Changing an antibody's interface with a SWIM-type domain protein

The target is a SWIM-type domain-containing protein from unclassified Chloroflexota.

Target sequence: MNSSLYGKIEKAKRYQEEPGRIHFQTAQVEFRGNHDNYTVTLKDSNWHCTCHTFATGFETCSHVMAMQRILHDMLDEDSRSQHVELVADKQVPALS

Starting antibody Fv, numbered sequentially along each chain: VH: EVQLVESGGGLVQPGKSLKLSCEASGFDFKKSSMHWVRQAPGRGLESVAYIRSNGSTKKYADAVKGRFTVSRDNAKNLLFLQMNILKSEDTAMYYCARFTEEDSYWGQGTMVTVSS VL: DIQMTQSPSSLPASLGDRVTINCQASQDISKYLNWYQQKPGKAPKLLIYYASNLADGVPSRFSGSGSGRDSSFTISSLESEDIGSYYCQQNNELPWTFGPGTKLEIK

Co-folded model of the target and the binder:
Amino acid sequence: MNSSLYGKIEKAKRYQEEPGRIHFQTAQVEFRGNHDNYTVTLKDSNWHCTCHTFATGFETCSHVMAMQRILHDMLDEDSRSQHVELVADKQVPALS
Amino acid sequence: EVQLVESGGGLVQPGKSLKLSCEASGFDFKKSSMHWVRQAPGRGLESVAYIRSNGSTKKYADAVKGRFTVSRDNAKNLLFLQMNILKSEDTAMYYCARFTEEDSYWGQGTMVTVSS
Amino acid sequence: DIQMTQSPSSLPASLGDRVTINCQASQDISKYLNWYQQKPGKAPKLLIYYASNLADGVPSRFSGSGSGRDSSFTISSLESEDIGSYYCQQNNELPWTFGPGTKLEIK
């Protein structure tokens, strides 16, 4: 007789392989950097980080880009964008 | 092609108000922070205002703090500068600008003249 | 707000000269310092970012250096197309602030 716990574990393992079932609407994480800890947040498809790059007025940083890569399949398109565009900073701006 | 087109400048009397607009195209405006920068005739560049992409952070130069308000409409790709209690020292060409880490994009500017 | 100064305010120079413009911040800005060129009637153009990096398409005769409070900008051999005004700008802290400018003229 299989316990209901074993069924839950097996289903959890299947869900682990399907990250597209998950969509972060908000998140707040502590990100350990080389010298400091930072708070990275996602809200309303907008990222924020407490690091110096964000404090000086830029719209992304390595911490946000890392989160976008790690969570990629669990983000909507607005929340996952930007890190590729920064790498190719001379790309044609979005067409209207 | 990034385009920034300012409008709303003109001749106004001291103490009056004026609202500038900037229409943006050719880039993802809702993901970009924006700046207003001014240049008085024959003078240097002076930052006026900053607004984060989602409007959550606004910063102003000391000379305009409490008198000017920056805002944006991301659905319409519009940036605004509400200028209240205008003074003669506010006379300048006003540019909207987008800065990336490795480049800058500017409009042609709109002239504001504050004179009695 | 961070105050920026520049010297000289006006710089007459001859073609082929080595030209240096200095910029000073009121507080430590690390290397968060940019240089812009503005030709008469034109929008400013970014030349140098993060104190020493050339922006894309900028000739190698332009260079920048510095950290902390003091930065400098150099044109190794002045060309006629280099006439214009030059501004430093700190981007360590909002609001970003510009220096008062240096007017470069061919004498």
């Amino acid at each position: 007789m299989n316990s209901s716990l074993y069924g839950k574990i097996e289903k959890a393992k299947r869900y682990q392989e399907e990250p597209g079932r998950i969509h972060f609407q908000t998140a707040q994480v502590e990100f350990r950097g080389n010298h400091d800890n930072y708070t990275v947040t996602l809200k309303d498809s907008n990222w924020h980080c407490t690091c110096h790059t964000f404090a000086t007025g830029f719209e992304t940083c390595s911490h946000v880009m890392a989160m976008q890569r790690i969570l990629h399949d669990m983000l909507d398109e607005d929340s996952r964008s930007q890190h590729v565009e920064l790498v190719a900073d001379k790309q044609v701006p979005a067409l209207s | 092609e990034v385009q920034l087109v300012e409008s709303g400048g003109g001749l106004v009397q001291p103490g009056k108000s004026l609202k500038l607009s900037c229409e943006a195209s050719g880039f993802d405006f809702k993901k970009s922070s924006m700046h207003w920068v001014r240049q008085a005739p024959g003078r240097g560049l002076e930052s006026v205002a900053y607004i984060r992409s989602n409007g959550s952070t606004k910063k102003y130069a000391d000379a305009v703090k409490g008198r000017f308000t920056v805002s944006r409409d991301n659905a319409k790709n519009l940036l605004f500068l509400q200028m209240n209690i205008l003074k003669s020292e506010d006379t300048a060409m006003y540019y909207c600008a987008r800065f990336t880490e490795e480049d800058s994009y500017w409009g042609q500017g709109t002239m504001v003249t504050v004179s009695s | 707000d961070i105050q920026m100064t520049q010297s000289p305010s006006s710089l007459p120079a001859s073609l082929g000269d080595r030209v240096t413009i200095n910029c000073q911040a009121s507080q430590d800005i690390s290397k968060y310092l940019n240089w812009y060129q503005q030709k008469p009637g034109k929008a400013p153009k970014l030349l140098i970012y993060y104190a020493s990096n050339l922006a894309d398409g900028v000739p190698s005769r332009f260079s920048g250096s510095g950290s902390g409070r003091d930065s400098s900008f150099t044109i190794s051999s002045l060309e006629s197309e280099d006439i214009g005004s030059y501004y430093c700008q700190q981007n360590n802290e909002l609001p970003w602030t510009f220096g008062p400018g240096t007017k470069l003229e061919i004498k």

All structures and outcomes described here are computed predictions, unverified by experiment.

Step 1 makes the heavy-chain changes Asp28Thr and Glu102Tyr, and our model estimates that they boost binding. Neither acidic residue has a lasting contact with the target, whereas Thr28 grazes target His83 and Tyr102 rests against target Lys90. Heavy-chain Arg52 also settles against target Phe54. An aromatic ring suits the long hydrocarbon stem of a lysine, but either change could explain the gain. This design becomes the reference, the best so far and the base for further changes.

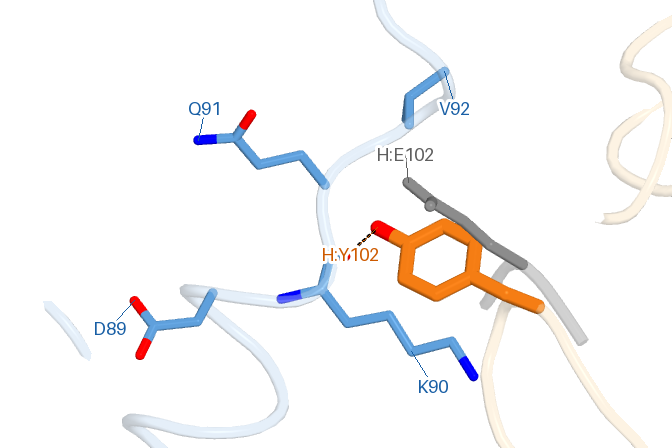
Heavy-chain Glu102Tyr with target Asp89, Lys90, Gln91 and Val92, showing the old side chain in gray, the new in orange and the target in blue. These views use one predicted model apiece and draw its polar contacts as dashes; only those that persist from model to model count as bonds in the text.

Step 2 introduces heavy-chain Asn54Asp, and the target is predicted to find the antibody an unchanged partner. The aspartate sits more snugly against target Asn46 than the similarly sized asparagine, and the backbone of heavy-chain Ser33 gains a hydrogen bond to target Glu59. Added contacts do not always bring a net benefit, and the reference stays.

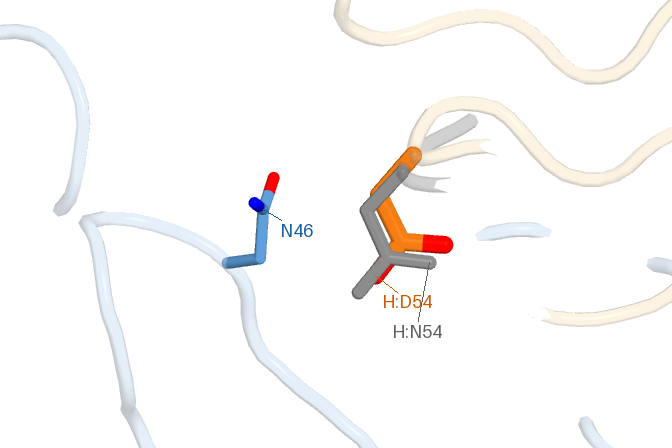
Heavy-chain Asn54Asp with target Asn46.

Step 3 checks light-chain Asn91His in silico, and it looks like an upgrade. Asparagine only brushes target Thr56 and Phe58, while histidine lies against Phe58, probably because its ring offers a broader face to the aromatic side chain. The heavy chain gains contacts too: Thr28 meets target Gln82, Lys31 hydrogen-bonds to target Asn46, and Glu101 meets target Thr53. The change joins the reference.

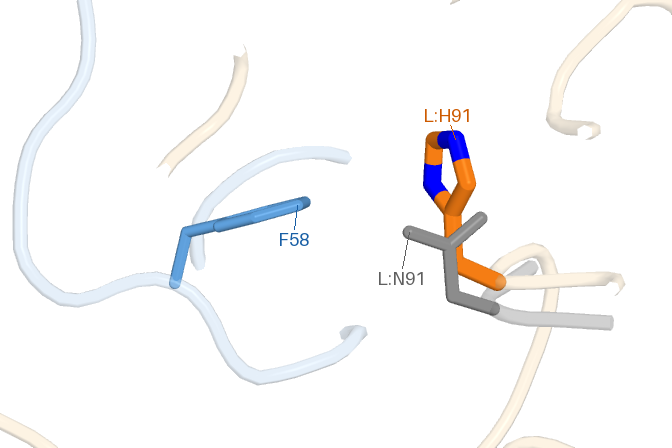
Light-chain Asn91His with target Phe58.

In step 4, the variant with heavy-chain Ser32Asn and Arg52Phe is predicted to be a far weaker binder than the reference. Ser32 makes only slight contact with target Glu59, but Arg52 forms a salt bridge with it, hydrogen-bonds to the target backbone at Phe54 and Phe58, and leans on Phe54. Phenylalanine cannot supply those polar bonds, making it the likelier culprit, though the model cannot place this variant reliably. Both changes are dropped.

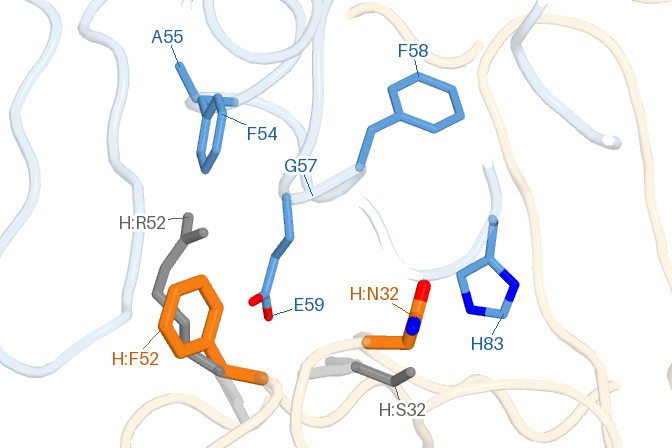
Heavy-chain Arg52Phe and Ser32Asn with target Phe54, Phe58, Glu59 and His83.

Step 5 tries heavy-chain Asn54Asp on the current reference, and our model estimates that binding stays about the same. Both side chains merely skim target Asn46, so the added charge appears to find no useful partner. The reference stands.

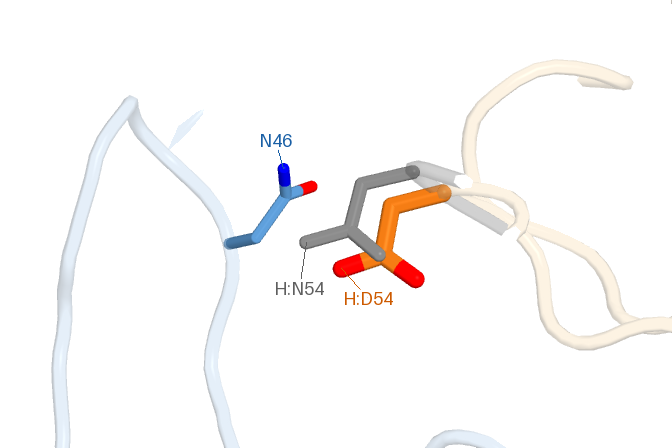
Heavy-chain Asn54Asp beside target Asn46.

Step 6 combines heavy-chain Ser32Tyr with light-chain Tyr50Phe and Leu94Val, which is expected to give the target a much looser partner. Tyr32 reaches target His83, Phe50 trades faint contacts with target Thr53 and Phe58 for packing against Pro93, and light-chain Asp56 gains a salt bridge to target Lys90. However, the shorter Val94 scarcely reaches target Thr56 and Gly57, which leucine covers, and the heavy-chain contacts gained in step 3 vanish. The antibody seems to shift into a poorer fit, for which no single change can be blamed. None is kept.

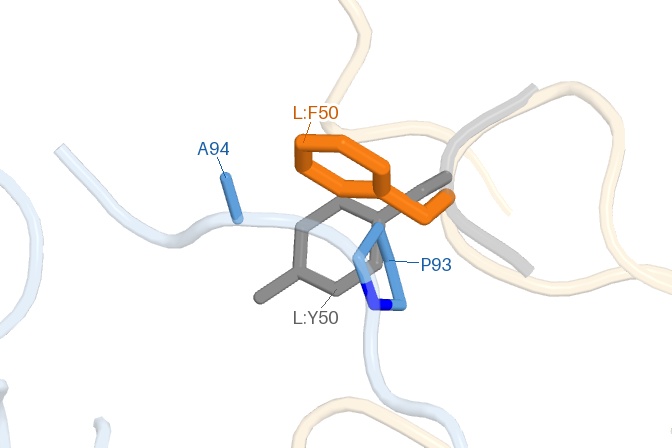
Light-chain Tyr50Phe with target Pro93 and Ala94, the old binder laid onto the new pose.

Step 7 checks heavy-chain Asn54Asp, Lys58Ile and Phe99Thr together, and in silico they look like an upgrade. Before and after, position 54 grazes target Asn46, position 99 grazes target Phe58, and position 58 has no stable contact, so their own contacts do not explain the result. The effect may be indirect, since the heavy-chain Ser33 backbone now bonds to target Glu59 and light-chain Tyr50 rests on target Pro93. All three changes enter the reference.

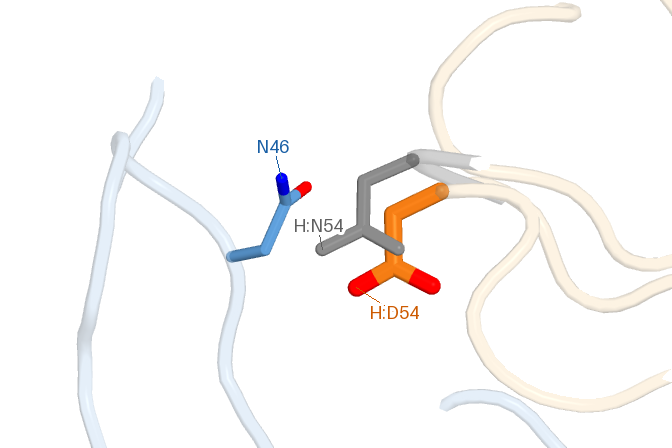
Heavy-chain Asn54Asp shown with target Asn46.

In step 8, the heavy-chain Thr28Gln and Tyr102Pro variant is modelled as a far weaker binder than the reference. Gln28 loses the contact threonine makes with target Gln82. Tyr102 by now has no persistent contact, and proline only skims target Leu86, Val87, Lys90 and Gln91. Heavy-chain Lys31 exchanges its bond to target Asn46 for one from its backbone to target His83, and light-chain Tyr50 leaves target Pro93. Proline restricts the backbone and may distort its loop. The variant is discarded.

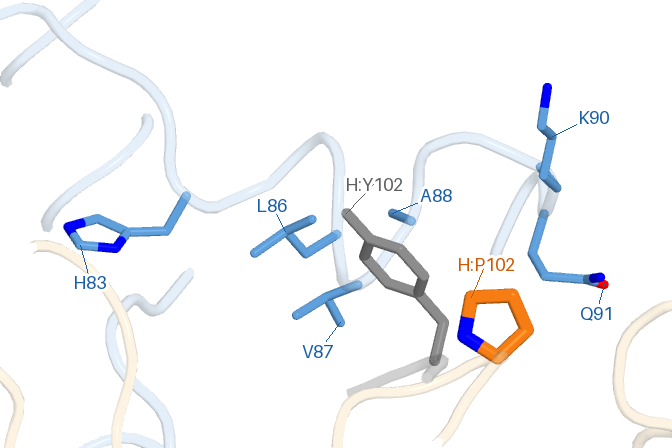
Heavy-chain Tyr102Pro with target Leu86, Val87, Lys90 and Gln91.

Step 9 makes heavy-chain Asp54Thr and Glu101Leu, which our model estimates leave binding about the same. Thr54 fits more closely against target Asn46, and Leu101 keeps glutamate's contact with target Phe58 while swapping Thr53 for Val92, a natural hydrophobic partner. Heavy-chain Tyr102 meets target Leu86, but the heavy-chain Ser33 backbone loses its bond to target Glu59. Gains and losses may cancel, and the reference stays.

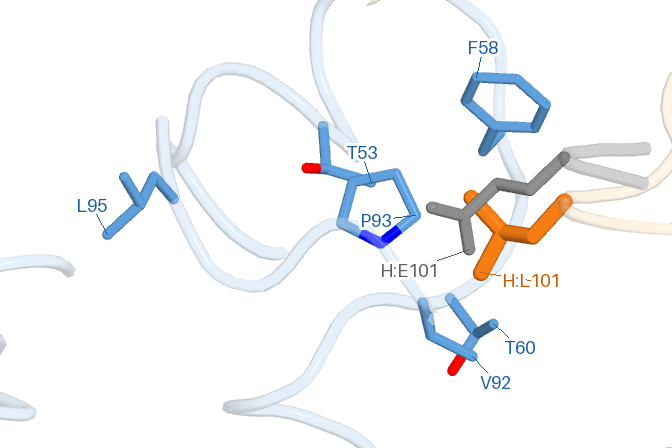
Heavy-chain Glu101Leu with target Thr53, Phe58 and Val92.

Step 10 builds in heavy-chain Ser33Gly and Arg52Asp with light-chain Asn53Leu, and the target is predicted to find this a far looser partner. No trustworthy bound structure emerges. In the reference, Asn53 just brushes target Gln91, while Ser33 bonds to target Gly57 and Glu59. Glycine removes the serine hydroxyl, and aspartate puts a negative charge where arginine pairs with Glu59, so lost bonds and repulsion are plausible causes. Nothing is carried forward.

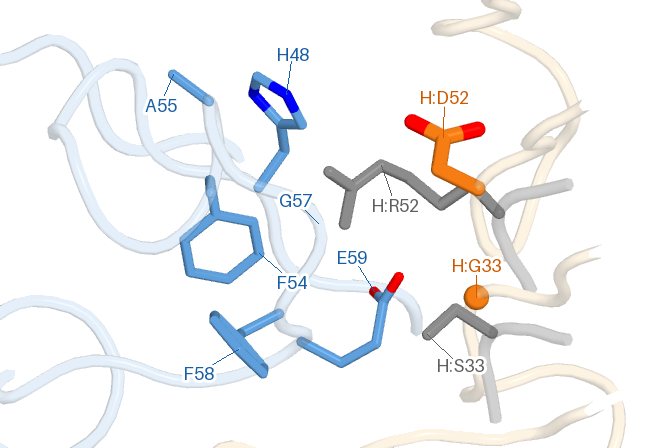
Heavy-chain Arg52Asp and Ser33Gly with target Phe54, Gly57, Phe58 and Glu59.

Step 11 checks heavy-chain Asp54Asn and Thr99Phe with light-chain His91Asp, and the computed result is a large downgrade. The first two restore starting residues: Asn54 drifts from target Asn46, and Phe99 grazes target Phe58 as threonine does. Asp91 replaces histidine's close fit against Phe58 with only glancing contacts there and at target Thr56. A carboxylate is probably a poor match for that nonpolar ring, although the reversions may share the blame. The reference is retained.

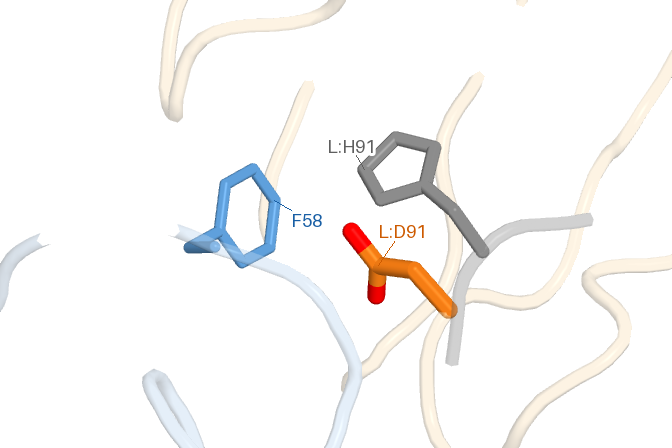
Light-chain His91Asp with target Phe58.

In step 12, the heavy-chain Arg52Leu variant is predicted to bind more weakly than the reference. Leucine still lies against target Phe54 but loses arginine's salt bridge and its bonds to the target backbone. Heavy-chain Ser53 also lets go of target Glu59, and heavy-chain Lys31 of target Asn46. A new salt bridge from heavy-chain Arg98 to Glu59 does not compensate. This lone change suggests that bulk is not enough at position 52, and arginine stays.

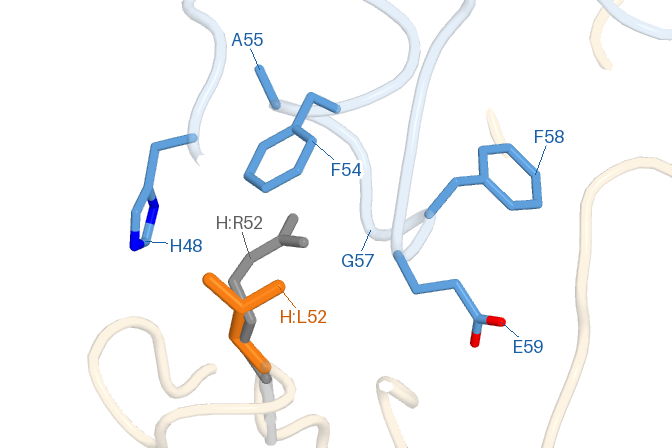
Heavy-chain Arg52Leu with target Phe54, Phe58 and Glu59.

Step 13 makes heavy-chain Ser32Lys and Ser33Ala with light-chain Leu94Pro, and our model estimates that binding falls sharply. The complex is too uncertain to read new contacts from. Alanine lacks the hydroxyl that bonds to the backbone of target Gly57, lysine may crowd a site that holds a small serine, and proline may spoil the fit against target Thr56 and Gly57. All are set aside.

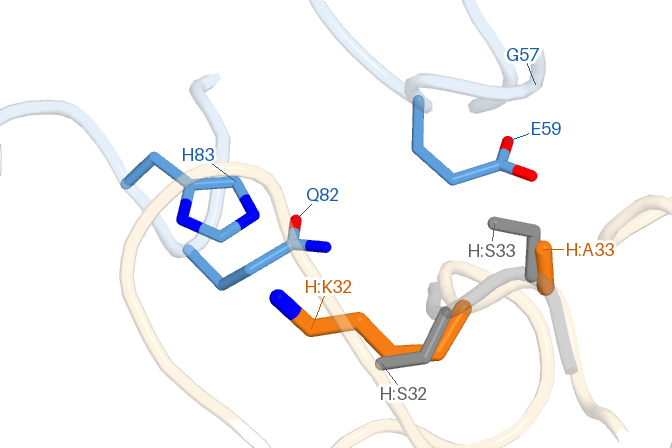
Heavy-chain Ser33Ala and Ser32Lys with target Gly57, Glu59, Gln82 and His83.

Step 14 introduces light-chain Asn53Ile, which is expected to leave the target with an equivalent partner. A faint contact with target Gln91 gives way to packing against target Pro93. The two nonpolar side chains suit each other but apparently add little, and the change is not adopted.

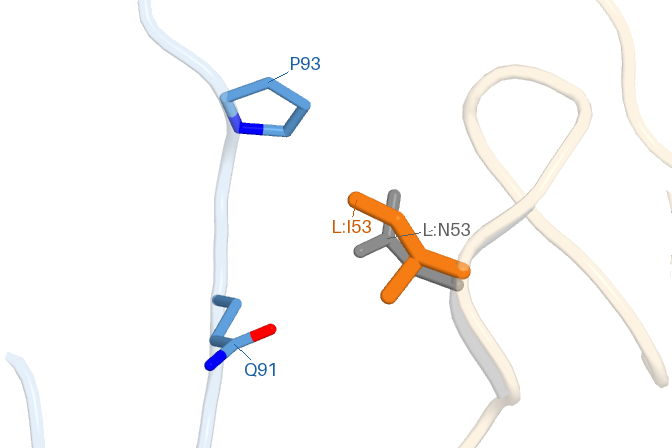
Light-chain Asn53Ile with target Gln91 and Pro93.

Step 15 checks heavy-chain Lys31Asn and Tyr102Pro in silico, and they look like a severe downgrade. Lys31 bonds to the target backbone at Ser45 and Asp78, bonds to target Asn46 and lies along target Gln82. A short, neutral asparagine is unlikely to span that network, though no reliable structure confirms this. Pro102 also appears in step 8 and may contribute to both losses. The reference stays.

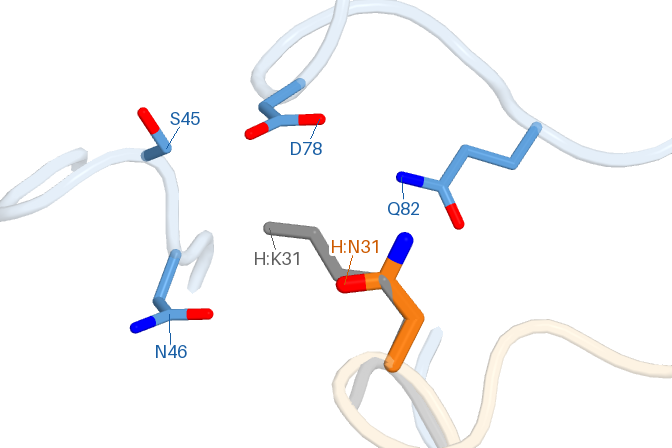
Heavy-chain Lys31Asn with target Ser45, Asn46, Asp78 and Gln82, the variant laid onto the earlier design's pose.

In step 16, the variant with heavy-chain Thr99Phe and Tyr102Asp and light-chain His91Tyr is computed to be a weaker binder than the reference. Position 99 loses its slight touch on target Phe58, and position 102 remains without a stable contact. Tyr91 rests on Phe58 as histidine does, but light-chain Leu94 and Trp96 lose their packing against target Gly57. The larger ring may displace these neighbours, although its effect is not isolated. The changes are dropped.

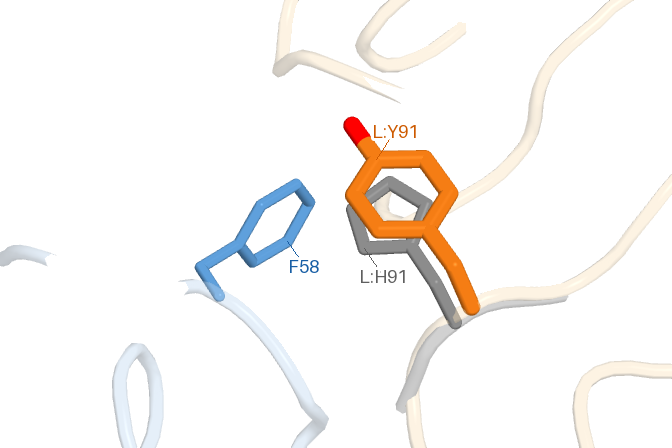
Light-chain His91Tyr with target Phe58.

Step 17 makes light-chain Leu94Asn, and our model estimates that it diminishes binding. Asparagine gains a hydrogen bond to the backbone of target Thr56 but gives up leucine's close fit over Thr56 and Gly57. A polar group must shed water to form such a bond, so the nonpolar cover is probably worth more. Leucine stays.

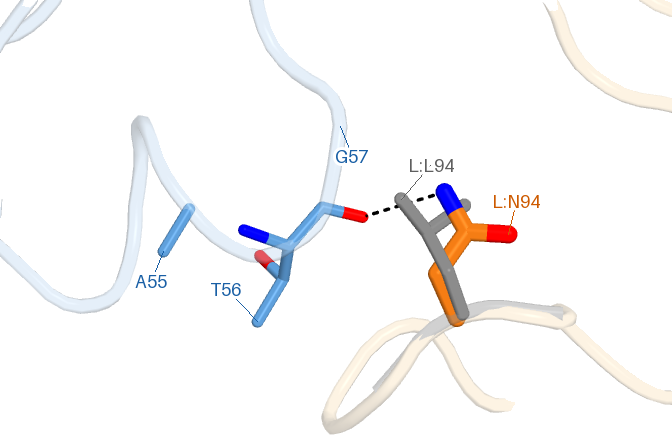
Light-chain Leu94Asn with target Ala55, Thr56 and Gly57.

The best design is the reference from step 7, predicted to bind far better than the starting antibody. It carries heavy-chain Asp28Thr, Asn54Asp, Lys58Ile, Phe99Thr and Glu102Tyr, plus light-chain Asn91His.

Final sequence: VH: EVQLVESGGGLVQPGKSLKLSCEASGFTFKKSSMHWVRQAPGRGLESVAYIRSDGSTIKYADAVKGRFTVSRDNAKNLLFLQMNILKSEDTAMYYCARTTEYDSYWGQGTMVTVSS VL: DIQMTQSPSSLPASLGDRVTINCQASQDISKYLNWYQQKPGKAPKLLIYYASNLADGVPSRFSGSGSGRDSSFTISSLESEDIGSYYCQQHNELPWTFGPGTKLEIK

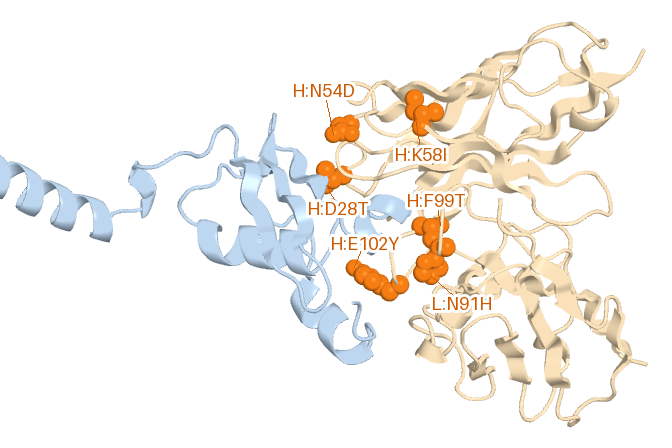
The whole final complex, with the target in pale blue, the binder in pale orange and side chains that differ from the start as orange spheres.

The predictions favor a binder that grips the target from His52 to Glu59 with both polar bonds and close packing. On the heavy chain, they favor Arg52 to pair with target Glu59 and bond to the nearby backbone, supported by the small hydroxyl side chains of Ser33 and Ser53. The long, positive Lys30 and Lys31 suit the patch around target Asp78. On the light chain, they favor a compact histidine ring at 91 against target Phe58, with Leu94 and Trp96 covering target Thr56 to Phe58. Light-chain Tyr32 and Asn92 hold target His52, though no step tests them.

Heavy-chain position 54 and light-chain position 53 tolerate the changes tried there singly, with no predicted gain. The clearest things to avoid are a nonpolar replacement for heavy-chain Arg52 and a polar one for light-chain Leu94. With less certainty, because the evidence comes from combined changes, the predictions also disfavor enlarging heavy-chain Ser32, removing the hydroxyl of heavy-chain Ser33, shortening heavy-chain Lys31, restoring heavy-chain Phe99, placing proline at heavy-chain 102, and placing aspartate or tyrosine at light-chain 91.